The target, a putative transcriptional regulator from unclassified Candidatus Bathyarchaeota: MIRVIESLLQGLHGPIILWLLRQAPLHGYGLMKELSRLTGRNLGPSIVYPFLHRLEENDLVESIWVRHEGRSRRYYSLTKKGEALLKRIRYLFHNRLSEVLNDFLSEESS

The starting binder, an antibody Fv: VH: QVQLVQSGAEVKKPGASVKVSCKAFGYDFGEHNLHWVRQAPGQGLEWVGWILPIIAKTRYAQKFQGRVTMTRDTSISTAYMELSRLRSDDTAVYYCARMRSLMTRPLDSWGQGTMVTVSS VL: DIQMTQSPSSVSASVGDRVTIACQASQYISDNLNWYQQRPGKAPQLLIYKASTLQSGVPSRFSGSGSGTDFTLTINSLQPEDFATYYCQQGFDGPYTFGGGTKLEIK

The two are predicted to dock like this:
Amino acid sequence: MIRVIESLLQGLHGPIILWLLRQAPLHGYGLMKELSRLTGRNLGPSIVYPFLHRLEENDLVESIWVRHEGRSRRYYSLTKKGEALLKRIRYLFHNRLSEVLNDFLSEESS
Amino acid sequence: QVQLVQSGAEVKKPGASVKVSCKAFGYDFGEHNLHWVRQAPGQGLEWVGWILPIIAKTRYAQKFQGRVTMTRDTSISTAYMELSRLRSDDTAVYYCARMRSLMTRPLDSWGQGTMVTVSS
Amino acid sequence: DIQMTQSPSSVSASVGDRVTIACQASQYISDNLNWYQQRPGKAPQLLIYKASTLQSGVPSRFSGSGSGTDFTLTINSLQPEDFATYYCQQGFDGPYTFGGGTKLEIK
């Protein structure tokens, strides 16, 4: 089976969410769409919202309710602690995983 | 039709502050990051930061952290950029620009620019 | 911060020529590269986003290519209205830095 791929993608959900929120605050639906696009998976509320809840509990993201077009929307944004964690994740990729990741990203044609 | 209209030129002395406005037309002002970019005379483009108007969240280039403040008034679809403790090398045209979307992120509509001159 | 290096800084060419402008990122940016045209005294205008996608209304003589760190803007059959300065910009990770610009002069 391809459980290794699923485990890899699940392990990357948090880092990808932090990275997205560094670029701009997003509401939950926007995060689901972008995360699904980037991973090639159809990720729904039952997967994404519990994960967002856990990130917020750990003070890695924060949220605010706003009224927009007569509806309440919850926007998520990156906290300072979340930014610091993202820097540590980049350090890990650059300094611990770089040999493997560089090979993964190299072209393997011919 | 998306349009961004900026306030007029400003002349300031070193140490003063300037506040530039950018009024948005033709799109949902709250839903798009609005970026500020400056250009010193004869020089290239320099990114200053962005604001997402619906929640007033901002991000600034490190160079401007502590001197720049970006705000907005959603009732009149207007964003503001204030730069304090001005010095002569802050002389530039300041542009506001709308980011199309998070997916593609280009600045697809620009204001006409506001010249800010800092001279003693 | 991601540094964007643009070359050449200026180029002179005749109407009908093919011109190529290069842009290099200091680190991997995937295809998140935008190109802007700025005519003298005017605000920049978006030409190309995602390295190769033409903005609506941009003539087909403009094209972009590249991925990773090395990108090019090509103008086929240069026209008089193409006299301008061209900027690349990475949209991968903030701060969203610009290249130094390439001034295109038409003889």

The site centres on the target's A24–P25–L26 loop, flanked by helices bearing W19, R22, Q23, E34 and R37 and strands bearing I64, V66, H68 and Y75. Binder residues are prefixed H: (heavy) or L: (light), target residues have no prefix, and numbering runs sequentially along each chain.

None of these binders was made or tested; structures and binding effects alike are computed. Each round applies swaps to the template, the best design so far.

Round 1. H:E31 pairs with R73 and hydrogen-bonds to H68 and Y75; H:I55 lies against P25, I64 and Y75; H:R59 pairs with E83 beside R22; H:R105 grazes W19 and Q23. What is the binding consequence of H:E31D+H:I55E+H:R59G+H:R105K?

Prediction: Greatly reduced binding. No reliable pose emerges. Charge on a hydrophobic patch and a lost salt bridge are plausible causes, but neither is isolated.

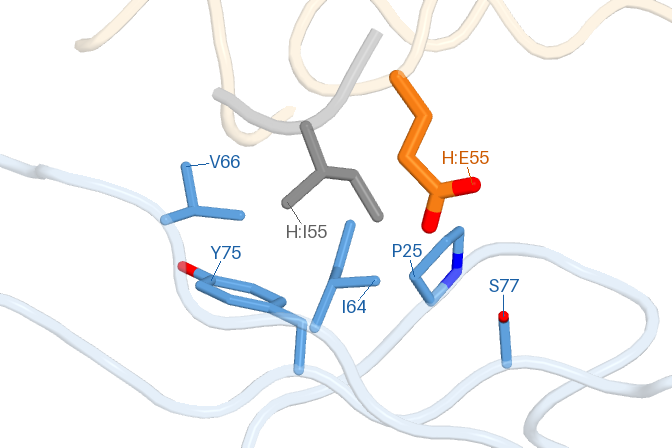
H:I55E near P25, I64 and Y75, with the old side chain gray, the new one orange and target residues blue. The close-ups each come from a single predicted structure, whose polar contacts are dashed; the text goes by what most predictions agree on, which may be fewer bonds.

Round 2. H:N33 grazes Q23 and A24, H:M103 touches E34, L:F92 touches W19, and the L:G94 backbone hydrogen-bonds to R22 and Q23. Does H:N33A+H:M103K+L:F92L+L:G94I improve on the template?

Prediction: No, binding is on a par. H:A33 has no steady contact, H:K103 and L:L92 keep the old partners, and L:I94 rests against R22, retaining that backbone bond. These positions appear fairly tolerant.

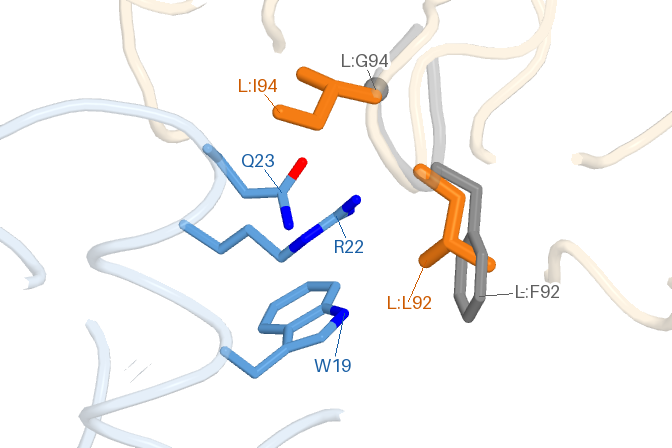
L:G94I and L:F92L beside W19, R22 and Q23.

Round 3. H:I54 covers V66, H68 and Y75, H:M103 touches E34, H:R105 grazes W19 and Q23, and L:Y96 hydrogen-bonds to Q23. Is H:I54L+H:M103R+H:R105K+L:Y96F a gain-of-binding variant?

Prediction: No, it loses binding. Phenylalanine lacks tyrosine's hydrogen-bonding hydroxyl, which may matter, but the pose is too uncertain to assign a cause.

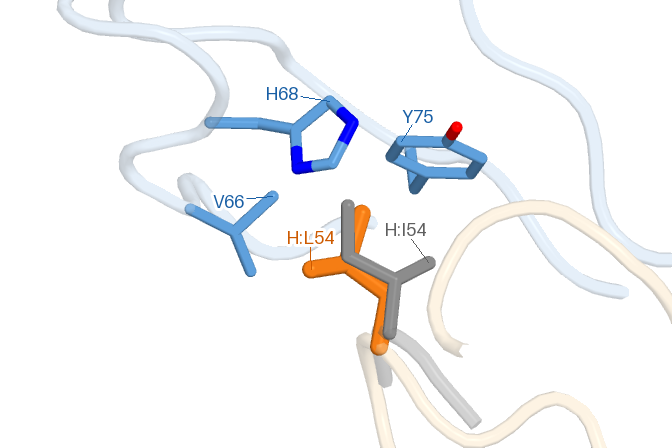
H:I54L with V66, H68 and Y75.

Round 4. H:E31 engages H68, R73 and Y75, H:I54 covers V66, H68 and Y75, and H:K57 and H:R59 form salt bridges with E62 and E83, respectively. What does H:E31L+H:I54F+H:K57Y+H:R59Y do to binding?

Prediction: It weakens sharply, and the new side chains cannot be placed with confidence. Removing the charged partners of R73, E62 and E83 together probably spoils the electrostatic match.

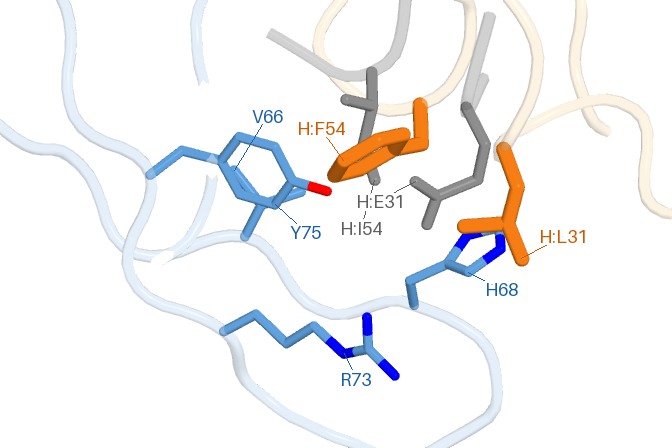
H:I54F and H:E31L near V66, H68, R73 and Y75.

Round 5. H:N33, in CDR-H1, only brushes Q23 and A24. Compared with the template, does H:N33L bind better?

Prediction: Yes, binding improves. Leucine settles against A24, although H:R59 stops leaning on R22. A nonpolar side chain likely suits alanine's methyl group better than an amide does. This variant becomes the template.

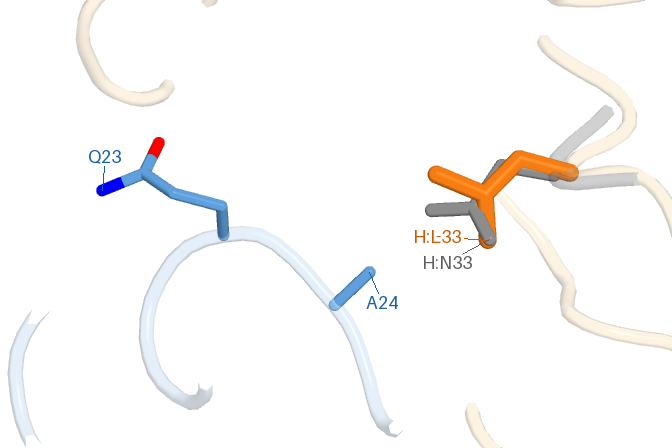
H:N33L beside Q23 and A24.

Round 6. H:W50 covers A24 and P25, H:I55 meets P25, I64 and Y75, H:K57 touches P25, and the L:G94 backbone bonds to R22. Should H:W50V+H:I55S+H:K57T+L:G94Y count as a gain?

Prediction: No, it loses binding. H:V50 has no lasting contact and H:S55 only skims P25 and I64, while H:T57 keeps P25. L:Y94 adds a bond to the Q23 backbone, apparently too little to offset the thinner CDR-H2 packing.

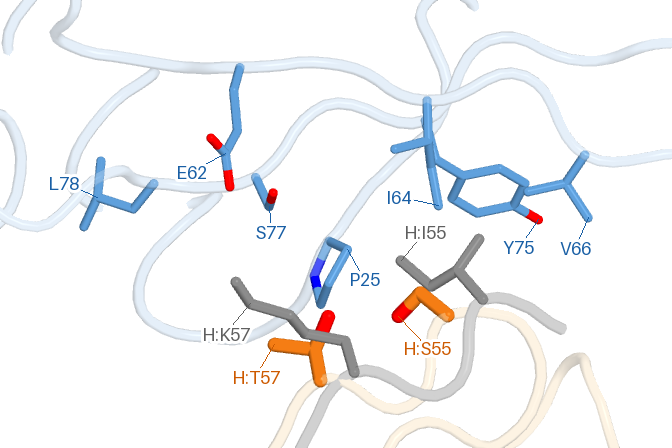
H:I55S and H:K57T near P25, E62, I64 and Y75.

Round 7. H:L33 rests on A24. How does H:L33F affect binding?

Prediction: Binding is reduced. The ring reaches both A24 and P25, but H:L52 leaves P25, H:R59 loses E83 and L:Y96 loses a bond to Q23. The extra bulk may displace its neighbours.

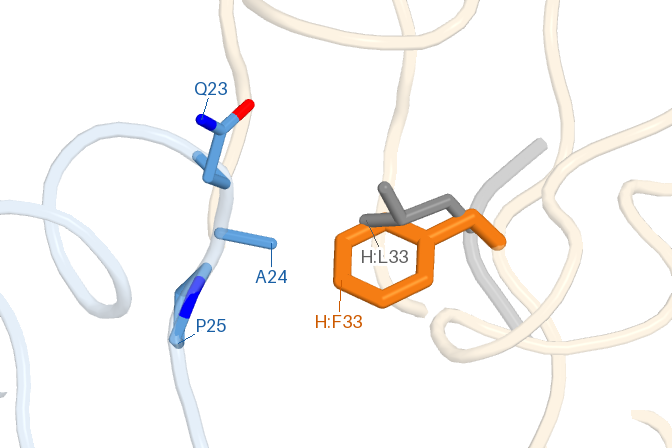
H:L33F with Q23, A24 and P25.

Round 8. H:L102, in CDR-H3, sits against A24 and L26. Does the H:L102I version bind better than the template?

Prediction: No, binding is about equal. Isoleucine keeps both partners and adds Q23, while H:R105 and L:Y96 give up contact with Q23 and its backbone, respectively. The trade seems even, and the swap is not kept here.

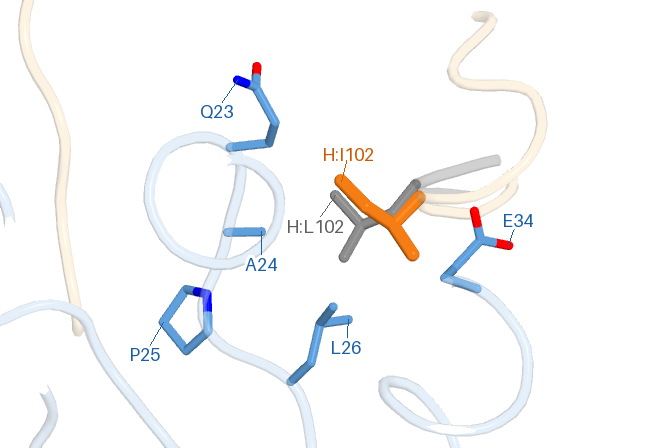
H:L102I beside Q23, A24 and L26.

Round 9. H:I55, in CDR-H2, nestles among P25, I64 and Y75. Is H:I55P a gain-of-binding swap?

Prediction: No, it loses a great deal. Proline touches the same residues, yet H:D28 loses its bond to H68, H:L52 leaves Y75 and H:R105 leaves Q23. Proline restricts the backbone and lacks an amide hydrogen, so it may distort the loop.

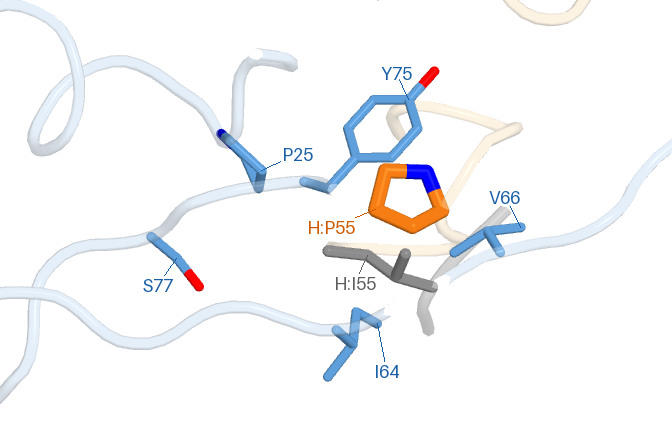
H:I55P among P25, I64 and Y75.

Round 10. L:D93, in CDR-L3, forms salt bridges with R22 and R90 and hydrogen-bonds to Q23. What is the binding consequence of L:D93N?

Prediction: Essentially unaltered binding. The salt bridges go, but asparagine hydrogen-bonds to W19 and Q23, which may compensate. The template keeps aspartate.

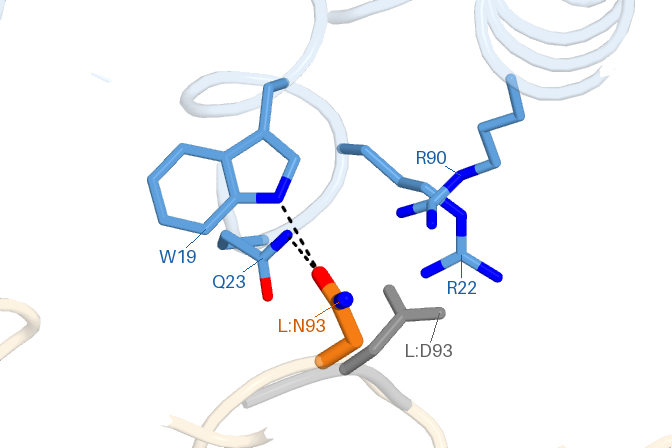
L:D93N with W19, R22, Q23 and R90.

Round 11. H:W50 lies across A24 and P25. Does H:W50L improve on the template?

Prediction: No, binding declines. Leucine makes no steady contact, and the H:R59–E83 and L:D93–R90 salt bridges disappear. In this template, the large ring seems to help seat the target's loop.

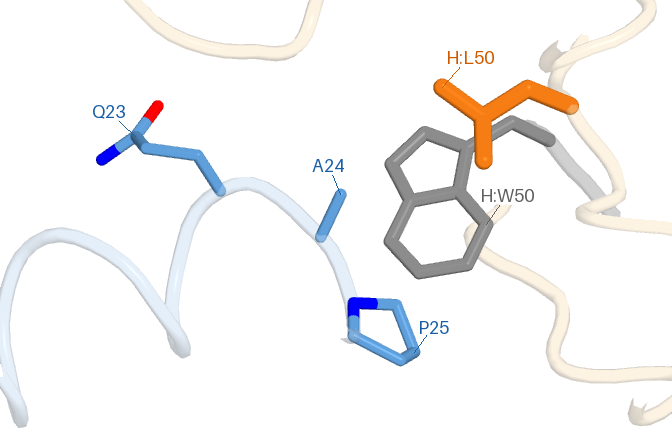
H:W50L near Q23, A24 and P25.

Round 12. H:D28 bonds to H68 near the like-charged E69; H:I54 and H:I55 together cover P25, I64, V66, H68 and Y75; L:F92 touches W19. Should H:D28S+H:I54Y+H:I55V+L:F92T be considered a gain?

Prediction: No, binding falls steeply. The packing partners remain, H:S28 and H:Y54 bond to H68, and the L:T92 backbone bonds to Q23, though L:Y96 and H:R105 release Q23. These contacts do not readily explain so large a loss.

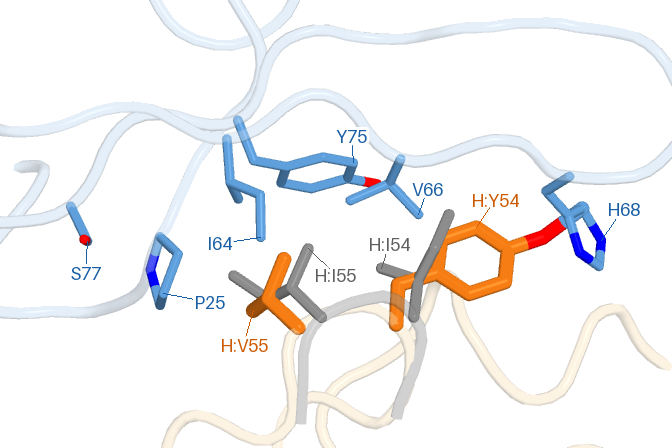
H:I55V and H:I54Y near P25, I64, V66, H68 and Y75.

Round 13. H:L102 touches A24 and L26, H:M103 touches K33 and E34, L:N32 has no stable partner, and the L:G94 backbone bonds to R22. What does H:L102I+H:M103E+L:N32Y+L:G94L do to binding?

Prediction: It enhances binding, and all four swaps enter the template. L:Y32 hydrogen-bonds to R37, H:I102 adds Q23 and L:L94 keeps the backbone bond. Against that, H:E103 sits by the like-charged E34 and L:Y96 releases Q23. Tyrosine's longer reach may help, but no single swap can be credited.

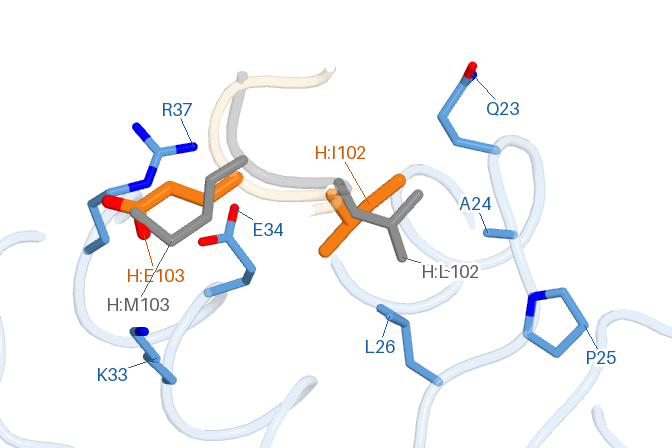
H:M103E and H:L102I beside Q23, L26, K33 and E34.

Round 14. H:M99, in CDR-H3, makes no consistent contact with the target. Does H:M99W bind better than the template?

Prediction: Yes, binding improves. Tryptophan reaches A24 and H:I102 gains L20, although H:W50 loses a bond to the Q23 backbone and H:E103 no longer presses on E34. The ring probably fills space beside the loop. The swap is carried forward.

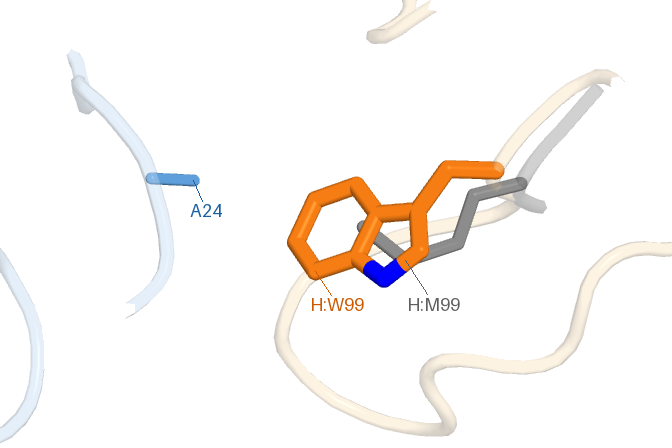
H:M99W beside A24.

Round 15. H:W50 now rests only on P25. Is H:W50S a gain-of-binding variant?

Prediction: No, the effect is neutral, so tryptophan stays. Serine has no steady contact, yet avoids the penalty leucine paid in round 11. Perhaps H:W99 now supports the loop, though the template has changed in other ways too.

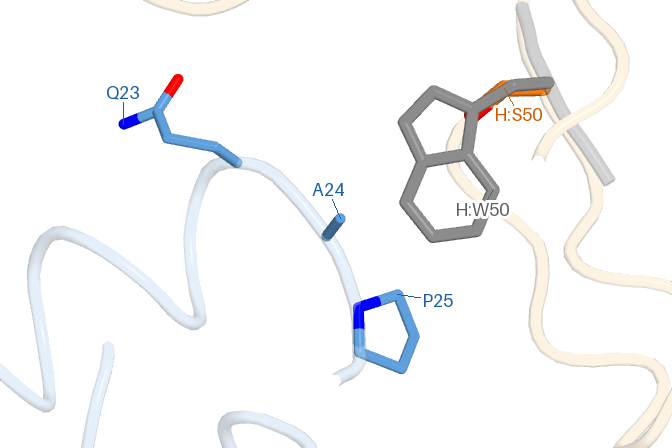
H:W50S with Q23, A24 and P25.

Round 16. L:Y32, in CDR-L1, hydrogen-bonds to R37. How does L:Y32R affect binding?

Prediction: Binding is greatly reduced. Arginine puts positive charge beside R37, while H:W99 loses A24 and H:I102 loses L20 and Q23. Repulsion plausibly unsettles the neighbouring CDR-H3.

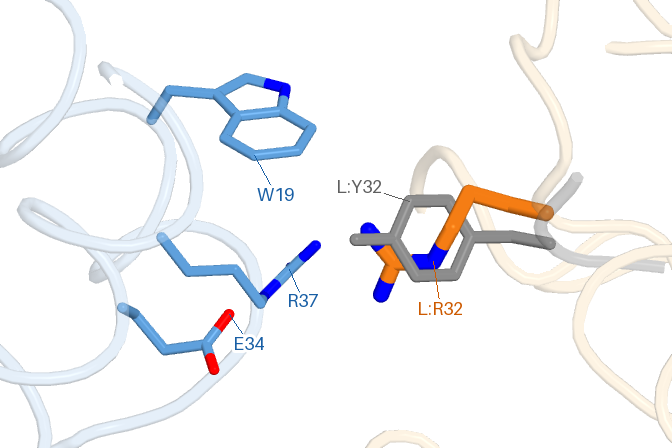
L:Y32R near W19, E34 and R37.

The best design overall is H:N33L+H:M99W+H:L102I+H:M103E+L:N32Y+L:G94L, which has a confidently modelled interface and is predicted to bind far better than the start.

Its sequence: VH: QVQLVQSGAEVKKPGASVKVSCKAFGYDFGEHLLHWVRQAPGQGLEWVGWILPIIAKTRYAQKFQGRVTMTRDTSISTAYMELSRLRSDDTAVYYCARWRSIETRPLDSWGQGTMVTVSS VL: DIQMTQSPSSVSASVGDRVTIACQASQYISDYLNWYQQRPGKAPQLLIYKASTLQSGVPSRFSGSGSGTDFTLTINSLQPEDFATYYCQQGFDLPYTFGGGTKLEIK

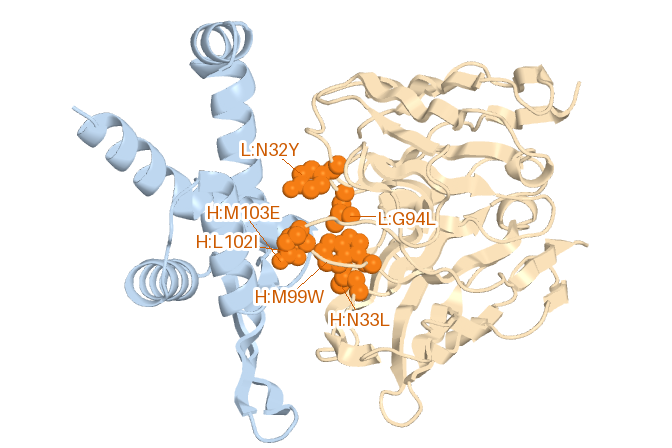
The whole final complex, with the target pale blue, the binder pale orange and side chains that differ from the start as orange spheres.

What does this target want from a binder?

The predictions favor well-fitted nonpolar side chains around its central loop: leucine at H:33 and tryptophan at H:99 against A24, and leucine or isoleucine at H:102 against L26. They also favor keeping H:L52, H:I54 and H:I55 over P25 and the strand surface around Y75. Tryptophan at H:50 matters in an earlier template but appears dispensable in the final one.

Around this core, the favored design pairs H:E31 with R73, H:K57 with E62, H:R59 with E83 and L:Y32 with R37, though those heavy-chain charges are only ever changed in groups. L:93 accepts aspartate or asparagine. The predictions argue against proline at H:55, phenylalanine at H:33, arginine facing R37, and stripping away several salt bridges or CDR-H2 packing residues at once.